# Tuning a minibinder against a fungal EVE domain

The target, an EVE domain-containing protein from Eurotiales, offers a chemically mixed site. Lysines and arginines lie alongside prolines, small hydrophobic side chains and hydroxyl groups. A binder must cover the nonpolar patches without burying polar groups that lack partners.

Target sequence: MGRTSSSTTTVRAATVARAGRADIFMSIKPEHINNIATRAKNHEYRRYILPSSVRRIWFYTTAPFSRVEYVARISRGKIPGEVPEDGGIGNEDFNAGRELSEYGYEILDLWKLKQPISLKLAVSKGYMKGPPQKYCRVPLSLLESCPLDRQDHIISASNKYPVERKQSQSAEAPQPSPKSTE

Starting minibinder: EIELSLEELEEIIKYVFEDEDEDSIFVYPKPLEDVSDEEFEEFFRLLYEYYDKNKKGKKGYYFDYEDEQ

The predicted pose of the binder on its target:
Amino acid sequence: MGRTSSSTTTVRAATVARAGRADIFMSIKPEHINNIATRAKNHEYRRYILPSSVRRIWFYTTAPFSRVEYVARISRGKIPGEVPEDGGIGNEDFNAGRELSEYGYEILDLWKLKQPISLKLAVSKGYMKGPPQKYCRVPLSLLESCPLDRQDHIISASNKYPVERKQSQSAEAPQPSPKSTE
Amino acid sequence: EIELSLEELEEIIKYVFEDEDEDSIFVYPKPLEDVSDEEFEEFFRLLYEYYDKNKKGKKGYYFDYEDEQ
């Protein structure tokens, strides 16, 4: 046993022992997440397939922001040719195979956190071990402390297609009801 | 700005990349209140580059979001 008096410079992350399967962190450049938030970009492109259990990406926005501020509900991974060429940034290039990314994930919903989570806070709380290189799972402690139904739901089916199908906008609300995790 | 002994660096690398113990903690060599967000992110960028060069290139420290349009 080494000895070491751990916890001299940082907080022990005792509550992150369990992680959900549906939520992951990923890094994104400020320009790209801004393009998502303004709807100029409607897909996020990566070189890898995400596990089928993944439903949501908690985006870590890189320097100079260095924080988690946006959460997206995503589609399954799409391959070149499956992404609509609707003018969204990157869609045409992806379908044409001009990019290194092999999978596209449509942004179906987007929430903006009222209180962004800085890198320092995320590491000190044990939510992350550092900025994601690819992806890592969001721990239950963060899901419990940051329920999406309390955040700003800035992209949803209702404000993208005001009335088309049956009122699905209510179903897009982040009622994933995580409020239970008290 | 970031001054680490080699031993300190190796311990951090073990924690970040190799440790599966959920009870382990992150140890940064200065109080986090004295570290700006930008300095802290830069620390990780340098850490990832060091790891890629000195431990294993298989994982690659490349952030594929760099290729995003």
């Amino acid at each position: 046993m080494g000895r070491t008096s751990s916890s001299t410079t940082t907080v022990r992350a005792a509550t992150v022992a369990r992680a959900g399967r549906a939520d992951i962190f990923m890094s994104i450049k400020p320009e790209h997440i801004n393009n998502i938030a303004t709807r100029a970009k409607n897909h996020e492109y990566r070189r890898y397939i995400l596990p089928s259990s993944v439903r949501r990406i908690w985006f870590y926005t890189t320097a100079p922001f260095s924080r988690v501020e946006y959460v997206a509900r995503i589609s399954r991974g799409k391959i070149p040719g499956e992404v609509p060429e609707d003018g969204g940034i990157g869609n045409e290039d992806f379908n044409a195979g001009r990019e290194l990314s092999e999978y596209g994930y449509e942004i179906l919903d987007l929430w903006k956190l009222k209180q962004p989570i800085s890198l320092k806070l995320a590491v000190s709380k044990g939510y992350m071990k550092g900025p994601p290189q690819k992806y890592c799972r969001v721990p239950l402690s963060l899901l419990e402390s940051c329920p999406l139904d309390r955040q700003d739901h800035i992209i949803s089916a209702s404000n993208k297609y005001p009335v088309e199908r049956k009122q699905s906008q209510s179903a897009e609300a982040p009622q994933p009801s995580p409020k239970s995790t008290e | 700005e970031i001054e680490l002994s080699l031993e300190e660096l190796e311990e951090i690398i073990k924690y970040v990349f190799e440790d599966e113990d959920e009870d382990s903690i992150f140890v940064y060599p200065k109080p986090l209140e004295d570290v700006s967000d930008e300095e802290f992110e830069e620390f990780f960028r340098l850490l990832y580059e060091y790891y890629d060069k000195n431990k294993k290139g298989k994982k690659g420290y490349y952030f594929d979001y760099e290729d995003e349009q």

The structures here are modeled, so every effect on binding is a prediction. Each variant is compared with the reference, the best design so far, and all swaps are in the binder. Initially, the binder's second helix lies against target Leu119, Val123 and Pro131, while its tail reaches target Arg46 and Arg47.

## Phe26Tyr, Asp37Gly, Glu41Tyr and Tyr62Met

This variant is expected to hurt binding. In the reference, Glu41 on the second helix hydrogen-bonds to target Tyr60, Ser66 and the Ala63 backbone, a network that bulky tyrosine probably cannot reproduce. Glycine may also loosen that helix, while the loop swaps alter contacts with target Val123 and Arg47. No reliable pose emerges to separate these effects.

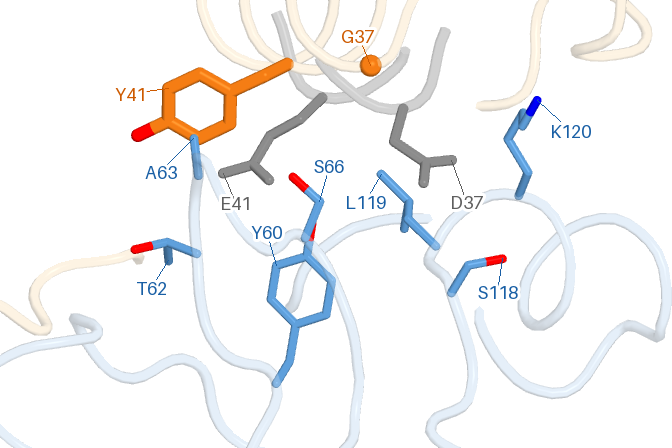
Glu41Tyr and Asp37Gly overlaid on the reference pose near target Tyr60, Ser66 and Lys120, with old side chains gray, new ones orange and target residues blue. These views use one predicted model apiece and draw its polar contacts as dashes; the text counts only contacts that most of the models share.

## Asp23Ser and Asp67Gln

Predicted binding is essentially unchanged, so the reference stays. In the tail, Asp67's salt bridge with target Arg47 gives way to glutamine packing against target Arg46. Loop position 23 loses only a glancing contact, and binder Phe17 settles against target Gln133. The salt bridge appears replaceable here.

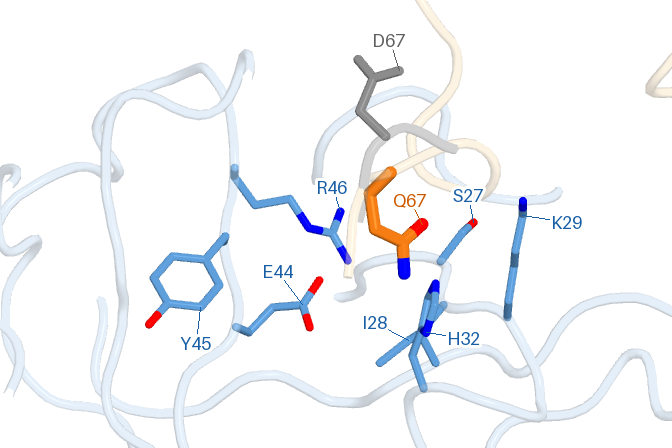
Asp67Gln near target Lys29, His32 and Arg46.

## Phe17Gly and Glu22Gly

These swaps are expected to hurt, and the binder's placement becomes uncertain. Phe17, in the first helix, only grazed target Gln133, and loop residue Glu22 had no stable partner. Lost contacts explain little, but two glycines may make the binder too flexible.

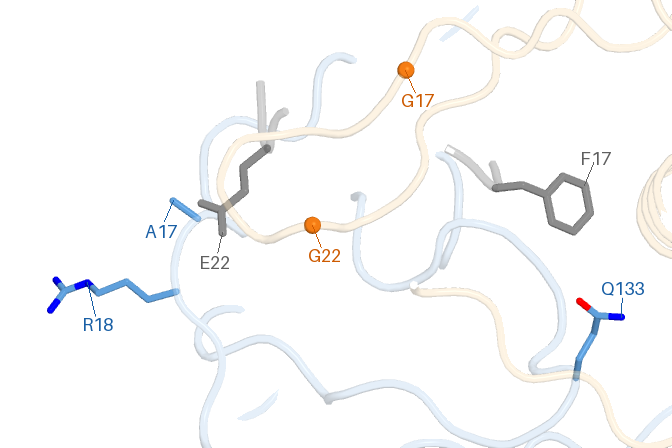
Phe17Gly and Glu22Gly overlaid on the reference pose, with target Ala17, Arg18 and Gln133.

## Asp23Glu, Val27Ile, Phe63Tyr and Glu66Leu

The expected effect of these loop swaps is neutral, and none is kept. The binder shifts, with position 63 losing target Gln133 and position 66 trading a faint touch on target Lys29 for packing against Arg47. Loss and gain may cancel. Neither Glu23 nor Ile27 finds a lasting partner.

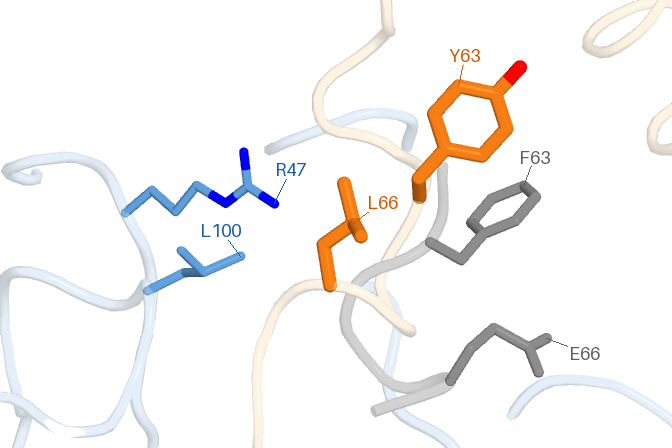
Glu66Leu and Phe63Tyr near target Arg47 and Leu100, with the old binder overlaid on the new pose.

## Glu41Lys and Asp67His

Binding is expected to suffer, and no dependable pose remains. Lysine cannot accept the hydrogen bonds that Glu41 receives from the target, and histidine removes the tail's salt bridge to target Arg47. Since losing that bridge was tolerated earlier, position 41 is the likelier cause.

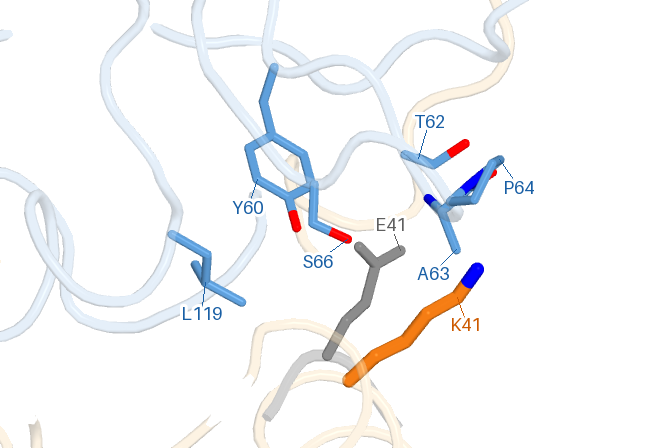
Glu41Lys overlaid on the reference pose near target Tyr60, Ala63 and Ser66.

## Val27Phe and Phe44Tyr

This pair is expected neither to help nor to hurt, and the reference stands. On the second helix, tyrosine preserves Phe44's packing against target Leu119, Val123, Gly130 and Pro131, and hydrogen-bonds to the Lys129 backbone. Binder Glu41, however, loses touch with target Tyr60 and Thr62, perhaps offsetting the gain. Position 27 stays off the interface.

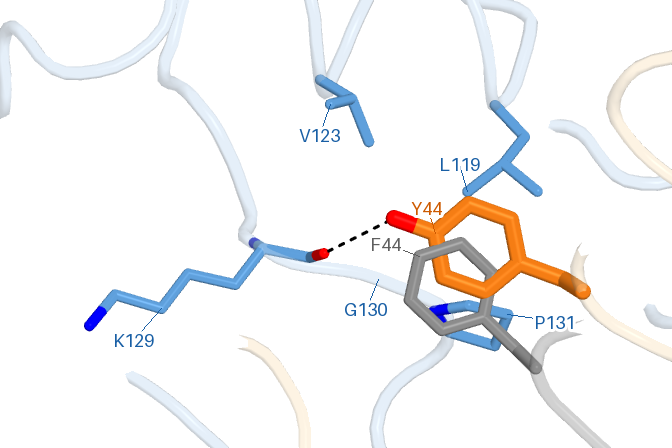
Phe44Tyr among target Leu119, Val123, Lys129, Gly130 and Pro131.

## Phe26His, Phe44His, Tyr61Trp and Phe63Tyr

Together these are expected to hurt, leaving the docking unresolved. Smaller, more polar histidines replace rings that lay on target Val123, and may suit that nonpolar surface poorly, especially at 44. The tail swaps also change residues near target Gln133, so the blame cannot be assigned.

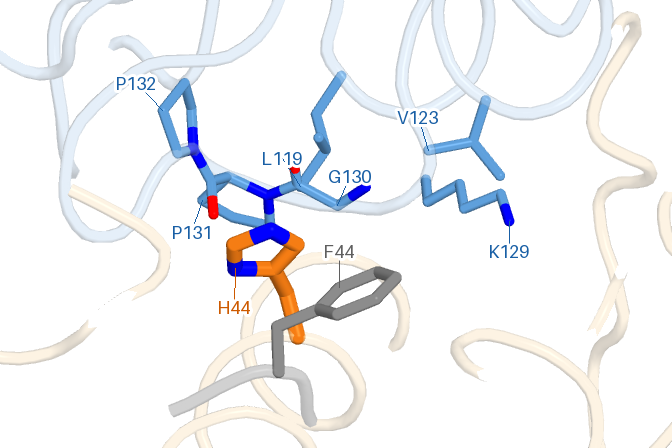
Phe44His overlaid on the reference pose near target Leu119, Val123 and Pro131.

## Glu20Asp, Phe26Pro, Lys53Val and Glu68Phe

This variant is expected to help and becomes the reference. Glu68 in the tail merely brushed target His32, whereas phenylalanine packs against target Arg46 and Arg47, whose side chains offer good surfaces for a ring.

The binder also shifts. Pro26 largely gives up target Val123, binder Tyr28 takes up that contact, and binder Asp37 gains hydrogen bonds to the target backbone at Leu119 and Lys120. Positions 20 and 53 remain unengaged. The new ring is a plausible contributor, but no swap is isolated.

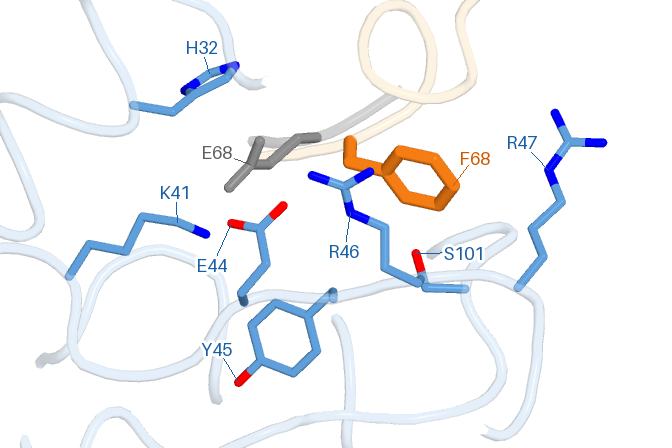
Glu68Phe near target His32, Arg46 and Arg47.

## Tyr15Glu, Glu41Val, Phe44Leu and Gln69Leu

These swaps are expected to hurt badly, and no trustworthy pose is found. Valine cannot make Glu41's side-chain hydrogen bonds, and leucine lacks the flat face that Phe44 presented to target Gly130 and Pro131. The first helix also loses the ring that rested on target Lys129, and the terminal residue changes beside target Lys41. Several losses may add up.

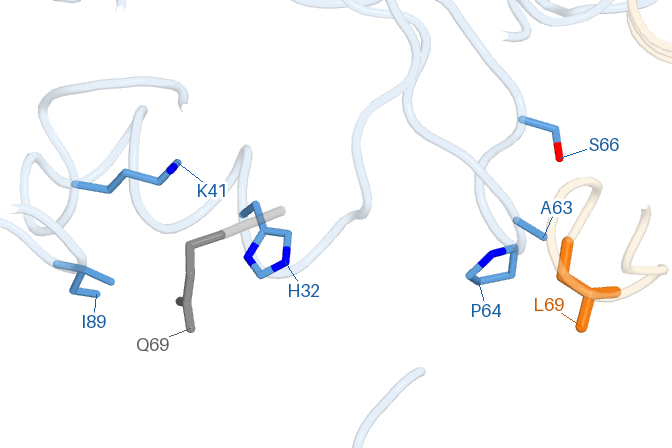
Gln69Leu overlaid on the reference pose, with target His32, Lys41 and Ala63.

## Asp20Leu, Pro26His, Phe40Gln and Tyr62Thr

A large loss is expected, with no settled binding mode. Phe40 on the second helix covered target Leu119, Lys120 and Val123, where polar glutamine is probably a poor substitute. The three loop positions had little or no target contact, though replacing proline could change the loop's shape.

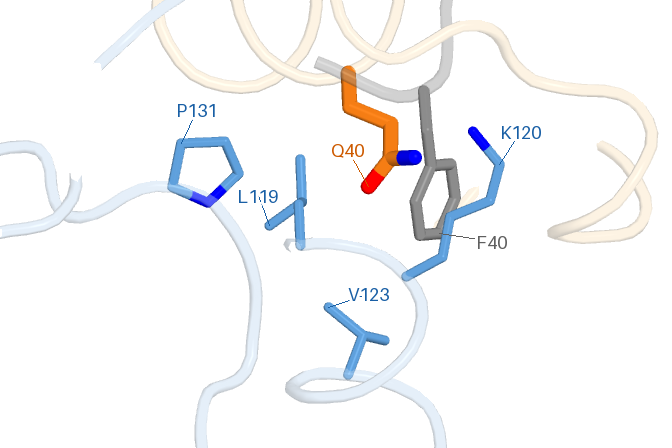
Phe40Gln near target Leu119, Lys120 and Val123.

## Val35Ala and Arg45Tyr

This pair is expected to help greatly and becomes the reference. Arg45 on the second helix had no steady partner, but tyrosine packs against target Pro131. Aromatic rings suit proline, and removing a positive charge may also suit this basic site. Loop position 35 keeps its backbone hydrogen bond with target Lys120.

As the pose shifts, binder Asp64 moves its salt bridge from target Arg46 to Arg47, binder Tyr65 hydrogen-bonds to target Thr62, and binder Glu66 pairs with target Lys29. Either swap could contribute to this rearrangement.

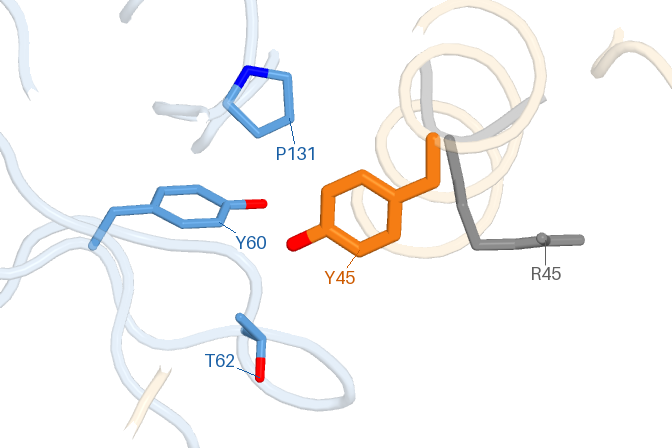
Arg45Tyr near target Tyr60, Thr62 and Pro131.

## Asp37Trp and Tyr61Pro

The swaps are expected to hurt severely, and the pose becomes unreliable. Tryptophan is much larger than Asp37 and cannot mimic its hydrogen bond to the backbone of target Lys120. Tyr61 only skimmed target Lys134, but proline could redirect the tail.

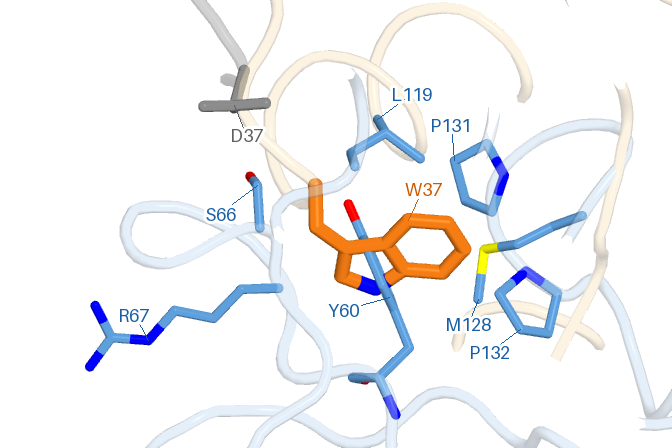
Asp37Trp overlaid on the reference pose near target Tyr60, Ser66 and Leu119.

## Glu22Asp and Ile25Glu

These loop swaps are expected to hurt considerably. Neither original residue held the target, and Glu25 now just reaches target Ser124. Binder Tyr65 loses target Thr62, while binder Tyr61 and Tyr62 gain hydrogen bonds to target Gln133 and Arg47, respectively. The contacts do not readily explain so large a drop; Ile25 may support the binder's own fold.

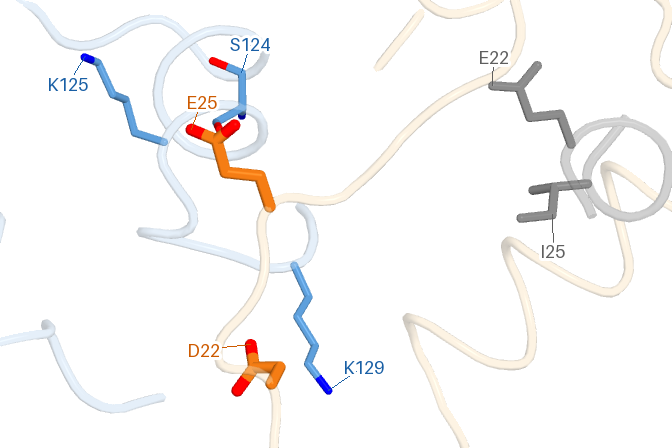
Ile25Glu and Glu22Asp with target Ser124, Lys125 and Lys129, the old binder overlaid on the new pose.

## Phe44Gln and Gln69Met

Binding is expected to suffer heavily, and no convincing pose forms. Glutamine removes the ring over target Gly130 and Pro131, while methionine removes the terminal amide side chain that hydrogen-bonded to target Ser101. The result fits a preference for a large aromatic at 44 without proving it.

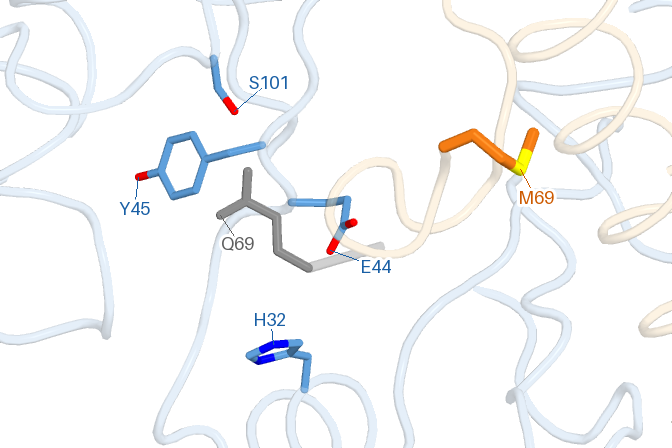
Gln69Met overlaid on the reference pose near target His32, Glu44 and Ser101.

## Leu4Val and Asp37Glu

Though conservative, these swaps are expected to hurt sharply, and the binder cannot be placed with confidence. Glutamate keeps Asp37's charge, but its extra carbon may misalign the hydrogen bond to the target Lys120 backbone. Leu4 had no steady target contact, although an effect on folding remains possible.

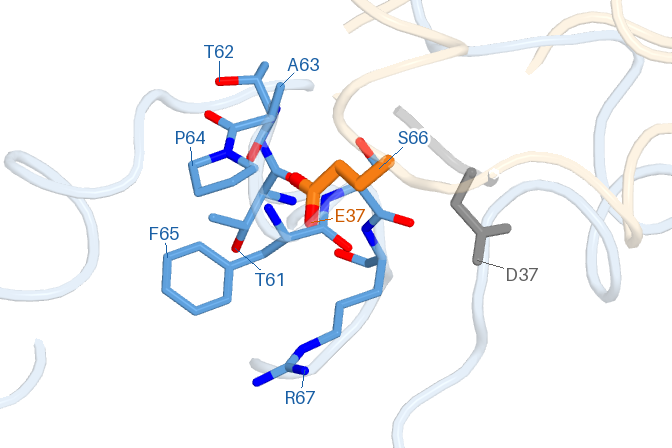
Asp37Glu overlaid on the reference pose, with target Thr62, Ala63 and Ser66.

## The resulting design

The best design carries Glu20Asp, Phe26Pro, Val35Ala, Arg45Tyr, Lys53Val and Glu68Phe. It is predicted to bind far better than the start, with a confidently modeled interface.

Final sequence: EIELSLEELEEIIKYVFEDDDEDSIPVYPKPLEDASDEEFEEFFYLLYEYYDVNKKGKKGYYFDYEDFQ

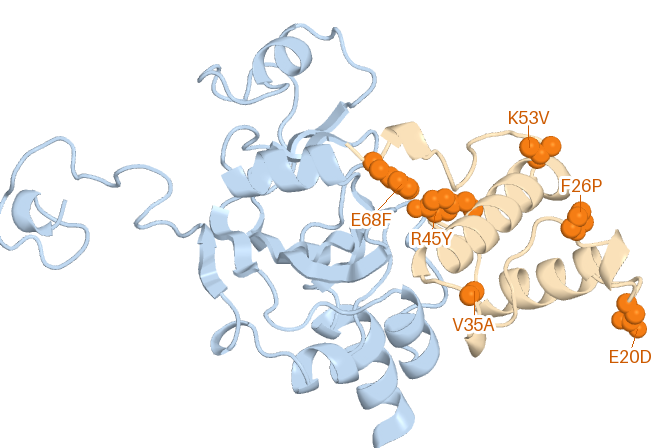
The final complex, with the target pale blue, the binder pale orange and side chains that differ from the start as orange spheres.

## What this target wants

The predictions favor an aromatic face on the binder's second helix: Phe40 against target Leu119 and Val123, and Phe44, Tyr45 and Tyr48 around target Pro131. Tyrosine also appears tolerated at 44. Beside these rings, they favor a short acid at 37 for the target Lys120 backbone, and glutamate at 41 for target Tyr60, Ser66 and the Ala63 backbone.

In the tail, the favored pattern mixes acids and rings. Asp64 and Asp67 pair with target Arg47, and Glu66 with target Lys29. Tyr65 hydrogen-bonds to target Thr62, while Phe68 now rests on target Ser27, Ile28 and Thr62.

The predictions argue against replacing Asp37 or Glu41, putting smaller or more polar residues at 40 and 44, and adding glycines or a charge at 25 that might unsettle the fold. Because every variant combines swaps, these preferences remain inferences.